# Designing a minibinder for a Pseudomonas antitoxin protein

The target is the Antitoxin Xre/MbcA/ParS-like toxin-binding domain-containing protein from Pseudomonas.

Target sequence: MQPEQRNAVALRAAMTVLEQWKASPGQIQDILQIPAGNLDLSQEQLHRISIVLNIHEVLRTVFENPLNVYGFPAMKNDNPFFCGKSPLEVMAQGDMASLQATLKHVESLMNNGGW

Starting binder: NNFPFSEKVLKLILELGIPEVKEKFPGDKSFEKEVEEVLKTKGVEETIVWVQKRYQEQLAKARAQ

A model of the two together, with the target as the first chain:
Amino acid sequence: MQPEQRNAVALRAAMTVLEQWKASPGQIQDILQIPAGNLDLSQEQLHRISIVLNIHEVLRTVFENPLNVYGFPAMKNDNPFFCGKSPLEVMAQGDMASLQATLKHVESLMNNGGW
Amino acid sequence: NNFPFSEKVLKLILELGIPEVKEKFPGDKSFEKEVEEVLKTKGVEETIVWVQKRYQEQLAKARAQ
Repeated sequence: MQPEQRNAVALRAAMTVLEQWKASPGQIQDILQIPAGNLDLSQEQLHRISIVLNIHEVLRTVFENPLNVYGFPAMKNDNPFFCGKSPLEVMAQGDMASLQATLKHVESLMNNGGW
Repeated sequence: NNFPFSEKVLKLILELGIPEVKEKFPGDKSFEKEVEEVLKTKGVEETIVWVQKRYQEQLAKARAQ
């Protein structure tokens, strides 16, 4: 199998998640930064896919209700990191630090129950 | 390797990036376990081919009945 074929499967998975989160086409482009039809993905683009999928996997662990799993990224969030923006809006800023910090925040939700 | 995903993320890629997995084998714990074993043994590329072949085999069985 050519590398582009496995890249297409990974990209489709990330697209599925982002569409379930109700991300706009512009938000998807800003988050992934992958031009339409391009399957020769850089390591950074693969890392962006990985962050999206990791966020989704953590949300599936934290929430039992699918409406919360898919709804959380679209909801405005008053946490100091988000400052009233949704996780999607923060991720759509497009810098890697915003993506990584969103993942870190979501991972912190897993840890709050370990008392 | 140029496909830098953890095993957990690879499972999610296979679940969501191959529509036939989700639509044709929902909740099939035996199939999910087979996919996991193939992934560990053969890697992601061969697992994609294996899943697609398995789907074609199920279609052939259904048509024969």

Every structure here is a computer model, and the binding outcomes are predicted from those models rather than measured.

## The N-terminal loop and helix 3

The first variant, F3R/P4S/V44D/E45V, is predicted to be very harmful. In the starting binder, our reference for now, loop residue F3 rests against the target's R6 and A10, and P4 against its L46. On helix 3, V44 has no lasting partner, while E45 forms a salt bridge with the target's R6. The variant cannot be placed reliably on the target. Losing nonpolar contact and bringing an arginine close to R6 could both contribute, but the changes cannot be judged separately.

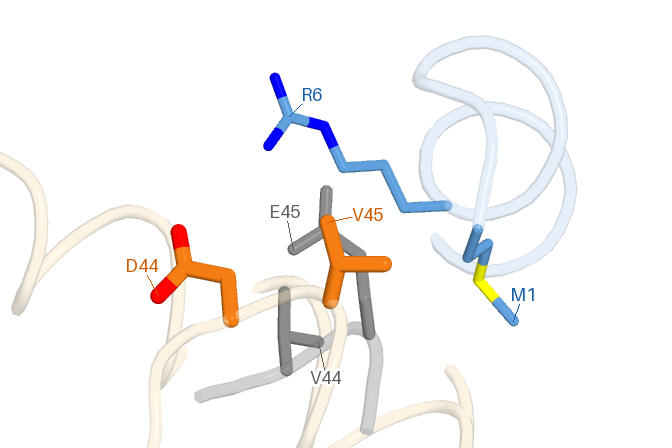
E45V and V44D laid onto the reference pose near the target's M1 and R6, with old side chains gray, new ones orange and target residues blue. In every panel, a dashed line is a polar contact in that particular model; the text goes by what most predictions agree on, which may be fewer bonds.

N1Y, at the tip of the binder's loop, is expected to hurt. The asparagine only grazes the target's R6, and the tyrosine grazes its Q43 instead. The larger ring finds no substantial contact, though so small a difference does not explain the loss.

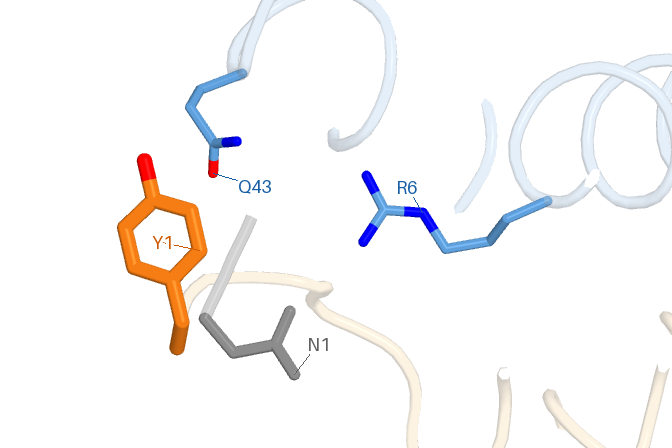
N1Y with the target's R6 and Q43.

On helix 3, I48L is predicted to be harmless, with no real gain either. Isoleucine touches the target's M1, R6 and V9, whereas leucine keeps only V9. Meanwhile the binder's V49 picks up M1, and its E20 takes over from P19 at the target's R12, adding a salt bridge. These shifts may cancel out, and we keep isoleucine.

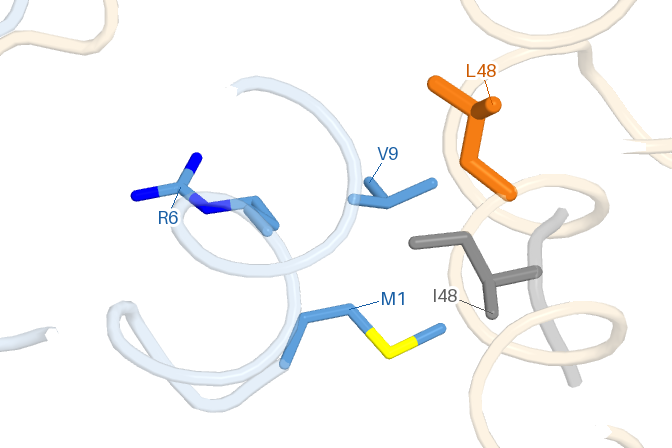
I48L with the target's M1, R6 and V9.

Back in the loop, F5R is expected to hurt badly. The phenylalanine sits among the target's A10, L46, I49 and S50, a mostly nonpolar patch, and with arginine there the model finds no convincing complex. The likely reason is that the patch offers no opposite charge to pay for burying a positive side chain.

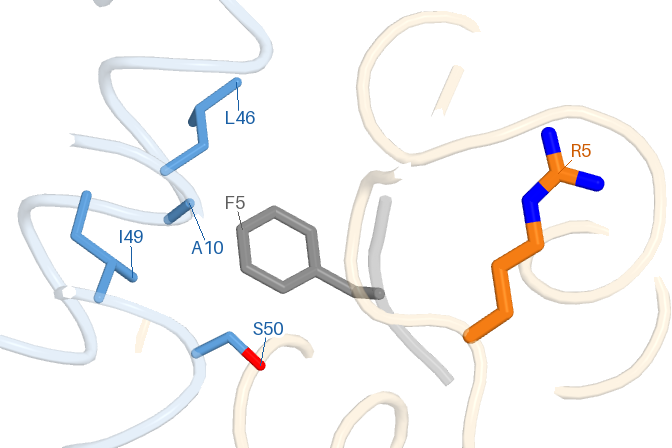
F5R with the target's A10, L46, I49 and S50.

The combination P4I/K8F/E15L/E45R is predicted to be strongly harmful. In the reference, the binder's P4 meets the target's L46, and K8 on helix 1 brushes its E57. The binder's E15 and E45 form salt bridges with the target's R60 and R6, respectively. The variant removes both acids, puts a positive charge near R6 and has no dependable pose. Poor charge matching is a plausible cause, though no single change is isolated.

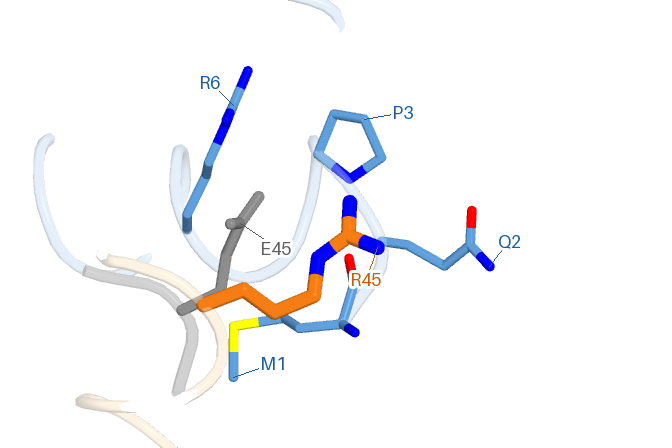
E45R laid onto the reference pose beside the target's M1, Q2, P3 and R6.

## Around the target's R6 and A10

E45Y is predicted to be helpful, and becomes the new reference. The binder gives up its salt bridge to the target's R6, and the tyrosine only skims M1 and R6. Elsewhere, the binder's E20 pairs with the target's R12 and V49 reaches M1, while I13 loses the target's V9 and P19 loses R12. Similar gains accompanied I48L without a benefit, so the contacts do not fully explain this result. It does suggest that the salt bridge at position 45 is dispensable.

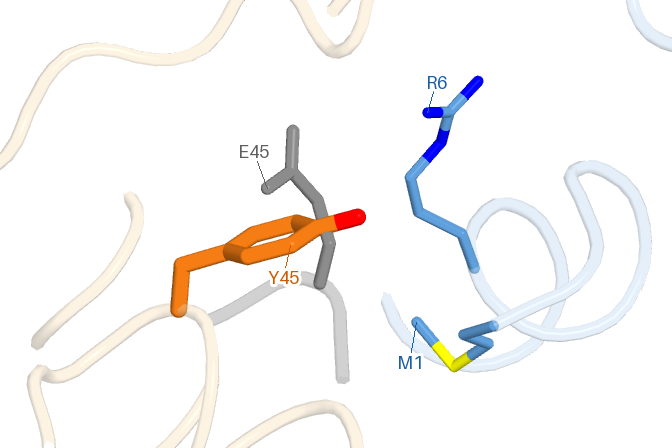
E45Y near the target's M1 and R6, with the old binder laid onto the new pose.

Adding a hydroxyl to the loop with F3Y is expected to hurt a great deal. Phenylalanine lies against the target's R6 and A10. Tyrosine trades A10 for L46 and forms hydrogen bonds to the target's N7 and the backbone of R6. The rest of the binder shifts too: E20, V49 and Q52 lose packing, while I13, I18 and P19 gain some. Accommodating the hydroxyl may disturb the wider fit, and new hydrogen bonds do not guarantee a better design.

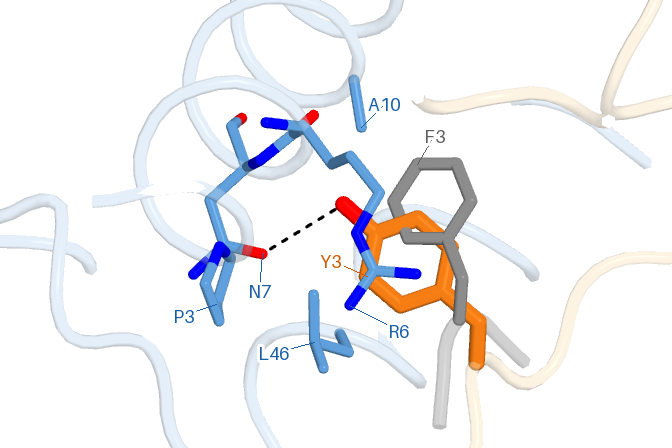
F3Y with the target's P3, R6, N7, A10 and L46.

## Helix 1, the loop and the target's R12

For F3H/L12F/I13R/Q52A, the change is predicted to be very harmful. Besides altering the F3 ring, it replaces the binder's L12 and I13 on helix 1, which both lean on the target's L53. It also removes the hydrogen bond from the binder's Q52 to the target's R12. No trustworthy pose emerges. An arginine on the nonpolar face of helix 1 is a reasonable suspect, but any of the changes could contribute.

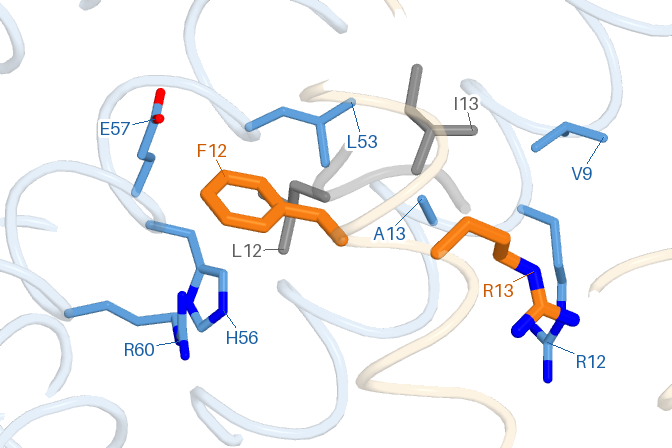
L12F and I13R with the target's V9, R12, A13, L53, H56, E57 and R60.

F3Y/F5W/Y45E/Q52E is expected to help, and all four changes carry forward. The binder's W5 keeps the phenylalanine's contacts with the target's A10, I49 and S50, and adds L46 and a hydrogen bond to N7. Tryptophan suits such a site, since it combines a broad nonpolar ring with a hydrogen bond donor. The binder's Y3 now lies along the target's L46, H47 and S50, away from R6 and A10, and N1 forms hydrogen bonds to N7 and the backbone of L41.

On helix 3, the restored E45 pairs with the target's R6 again, and E52 makes a salt bridge to R12 where glutamine made a hydrogen bond. No one change can take the credit. Still, F3Y was predicted to be harmful alone, so its effect seems to depend on its companions, perhaps because W5 favors a different loop arrangement.

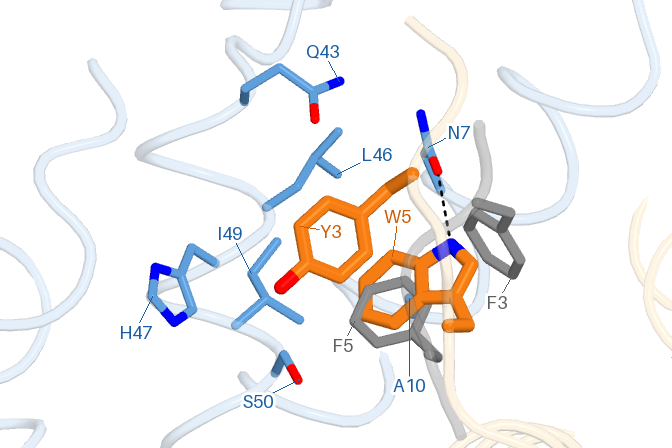
F5W and F3Y with the target's N7, A10, Q43, L46, H47, I49 and S50.

## Along helix 3

V49Y is predicted to be harmful. The binder's valine nestles against the target's Q2 and Q5, while tyrosine reaches to M1 and R6 instead. The binder's W5 gains contact with R6, but I48 loses it, and I13 and K8 come away from the target's V9 and E57, respectively. The bulkier ring may nudge the binder out of its previous fit.

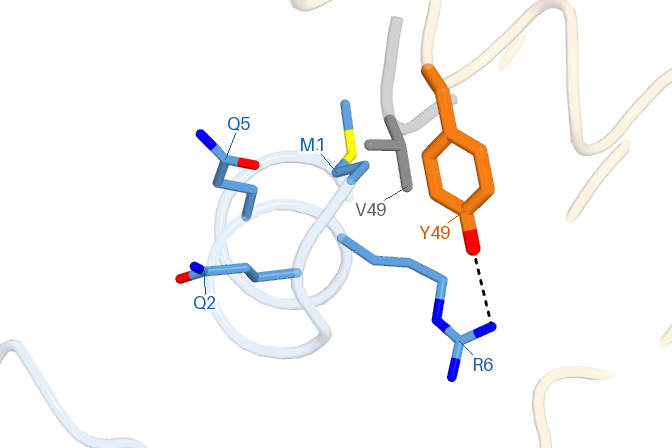
V49Y with the target's M1, Q2, Q5 and R6.

Near the binder's C-terminus, R63A is expected to help, and it joins the reference. Neither side chain stays in touch with the target, so contacts offer no explanation. Alanine favors helices, and removing a positive charge might suit an arginine-rich target surface, but both ideas are conjecture.

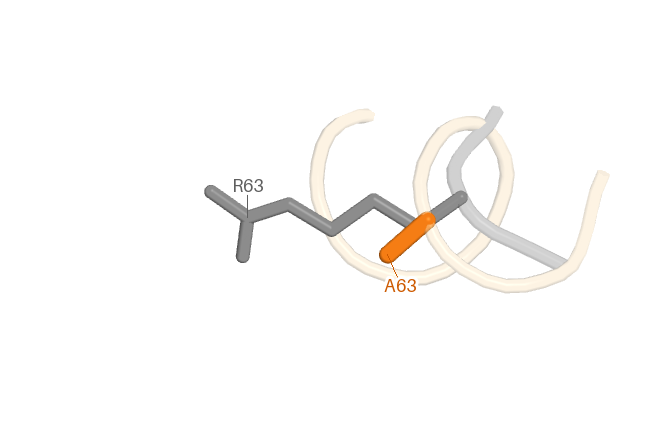
R63A, with no target residue close enough to be drawn.

The pair K53Q/Q58N is also predicted to be helpful and is kept. Binder position 53 only brushes the target's Q5, whether as lysine or glutamine, and position 58 stays off the interface. Another positive charge is gone, but the contacts are unchanged and cannot tell us which change matters.

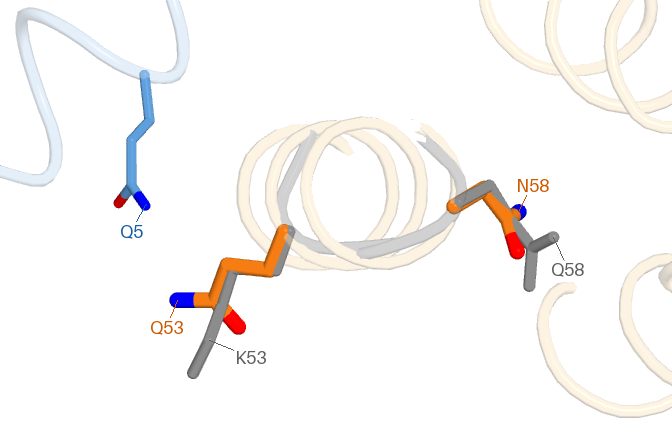
K53Q and Q58N with the target's Q5.

W50F is expected to hurt. Neither ring has a lasting contact with the target, yet the neighboring binder residue V49 loses its contact with the target's Q5. The tryptophan may support the binder's own fold and so hold helix 3 in position.

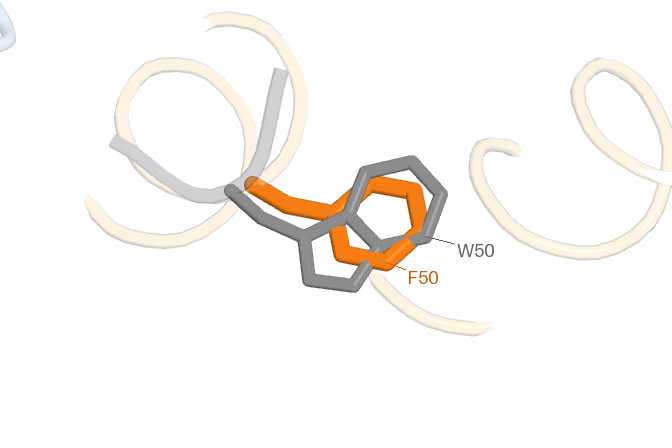
W50F, with no target residue close enough to be drawn.

## Helix 1 and its surroundings

I13E/E15A is predicted to be severely harmful. The binder's I13 fits among the target's V9, A10 and L53, and E15 pairs with its R60. The variant puts a charge on that nonpolar patch while deleting the salt bridge, and the model can no longer settle on a complex. Either change could be responsible.

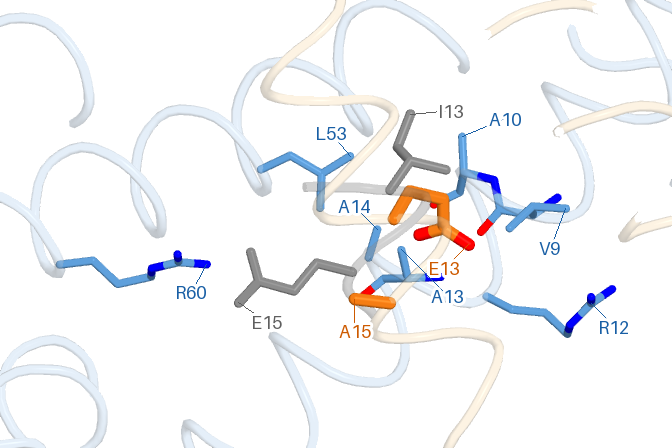
I13E and E15A laid onto the reference pose near the target's V9, A10, R12, A13, A14, L53 and R60.

S6P, where the binder's loop leads into helix 1, is expected to hurt considerably. Serine has no regular partner on the target, and proline merely grazes its S50, so the contacts say little. Proline restricts the backbone and lacks the serine hydroxyl that often caps a helix, which could misposition the neighboring W5.

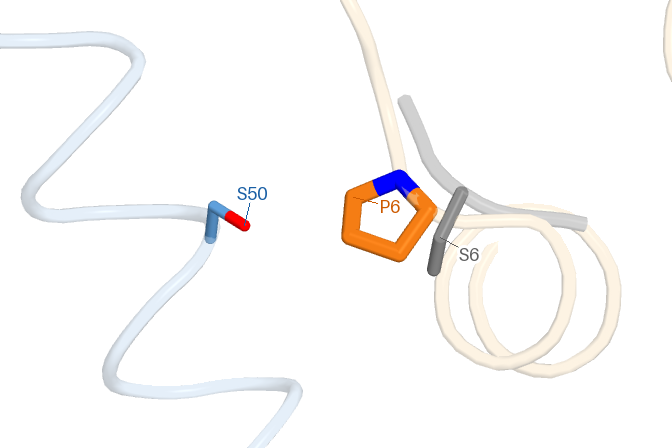
S6P with the target's S50.

K8D/I13F/I48R/Y55M is predicted to be highly harmful. In the reference, the binder's K8 lies lightly against the target's N54 and E57, I13 fits among V9, A10 and L53, I48 meets R6 and V9, and Y55 rests on R12. The variant yields no reliable pose. Like charges near E57 and R6, or crowding at position 13, are possible causes that this variant cannot separate.

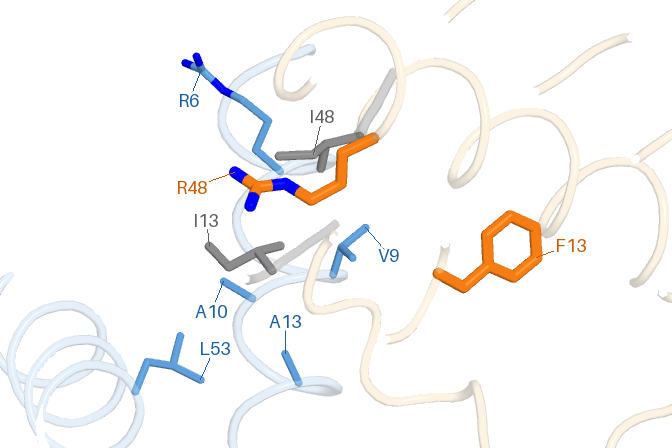
I13F and I48R laid onto the reference pose near the target's R6, V9, A10, A13 and L53.

## The complete interface

The best design carries F3Y/F5W/Q52E/K53Q/Q58N/R63A relative to the start, with position 45 back at glutamate. It is predicted to bind far better than the starting binder, and its modeled interface is a confident one.

Final binder: NNYPWSEKVLKLILELGIPEVKEKFPGDKSFEKEVEEVLKTKGVEETIVWVEQRYQENLAKAAAQ

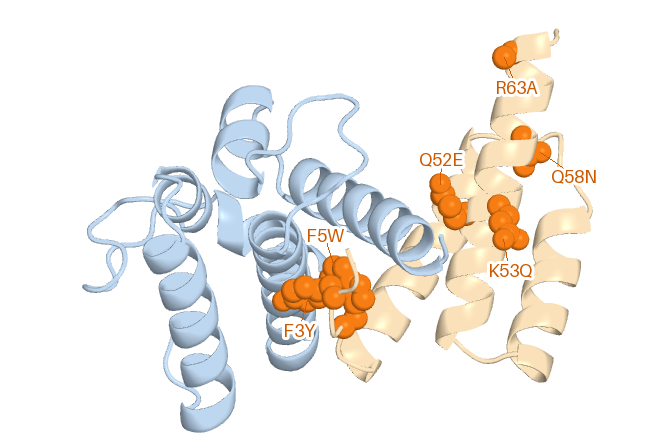
The whole final complex, with the target pale blue, the binder pale orange and side chains that differ from the start shown as orange spheres.

The predictions favor a nonpolar center. Binder position 5 wants a large aromatic against the target's A10, L46, I49 and S50, with tryptophan also reaching N7. Tyrosine at position 3 is favored only in the combination that included that tryptophan. The binder's V9, L12 and I13 cover the target's L53 with aliphatic side chains, while I48 meets the target's V9 and can also be leucine.

Around this center, the favored design sets acids against the target's arginines: E15 at R60, and E20 and E52 at R12. None of these was tested alone, and an acid at position 45 appears optional. The models also favor keeping the binder's N1, S6, W50 and compact V49, and they prefer the variants without positive charges at 53 and 63.

The changes to avoid, by these predictions, are arginine at binder position 5, proline at 6, tyrosine at 1 or 49 and phenylalanine at 50. Charged or bulky residues at 13 and arginine at 45 or 48 also look risky, although they appeared only alongside other changes.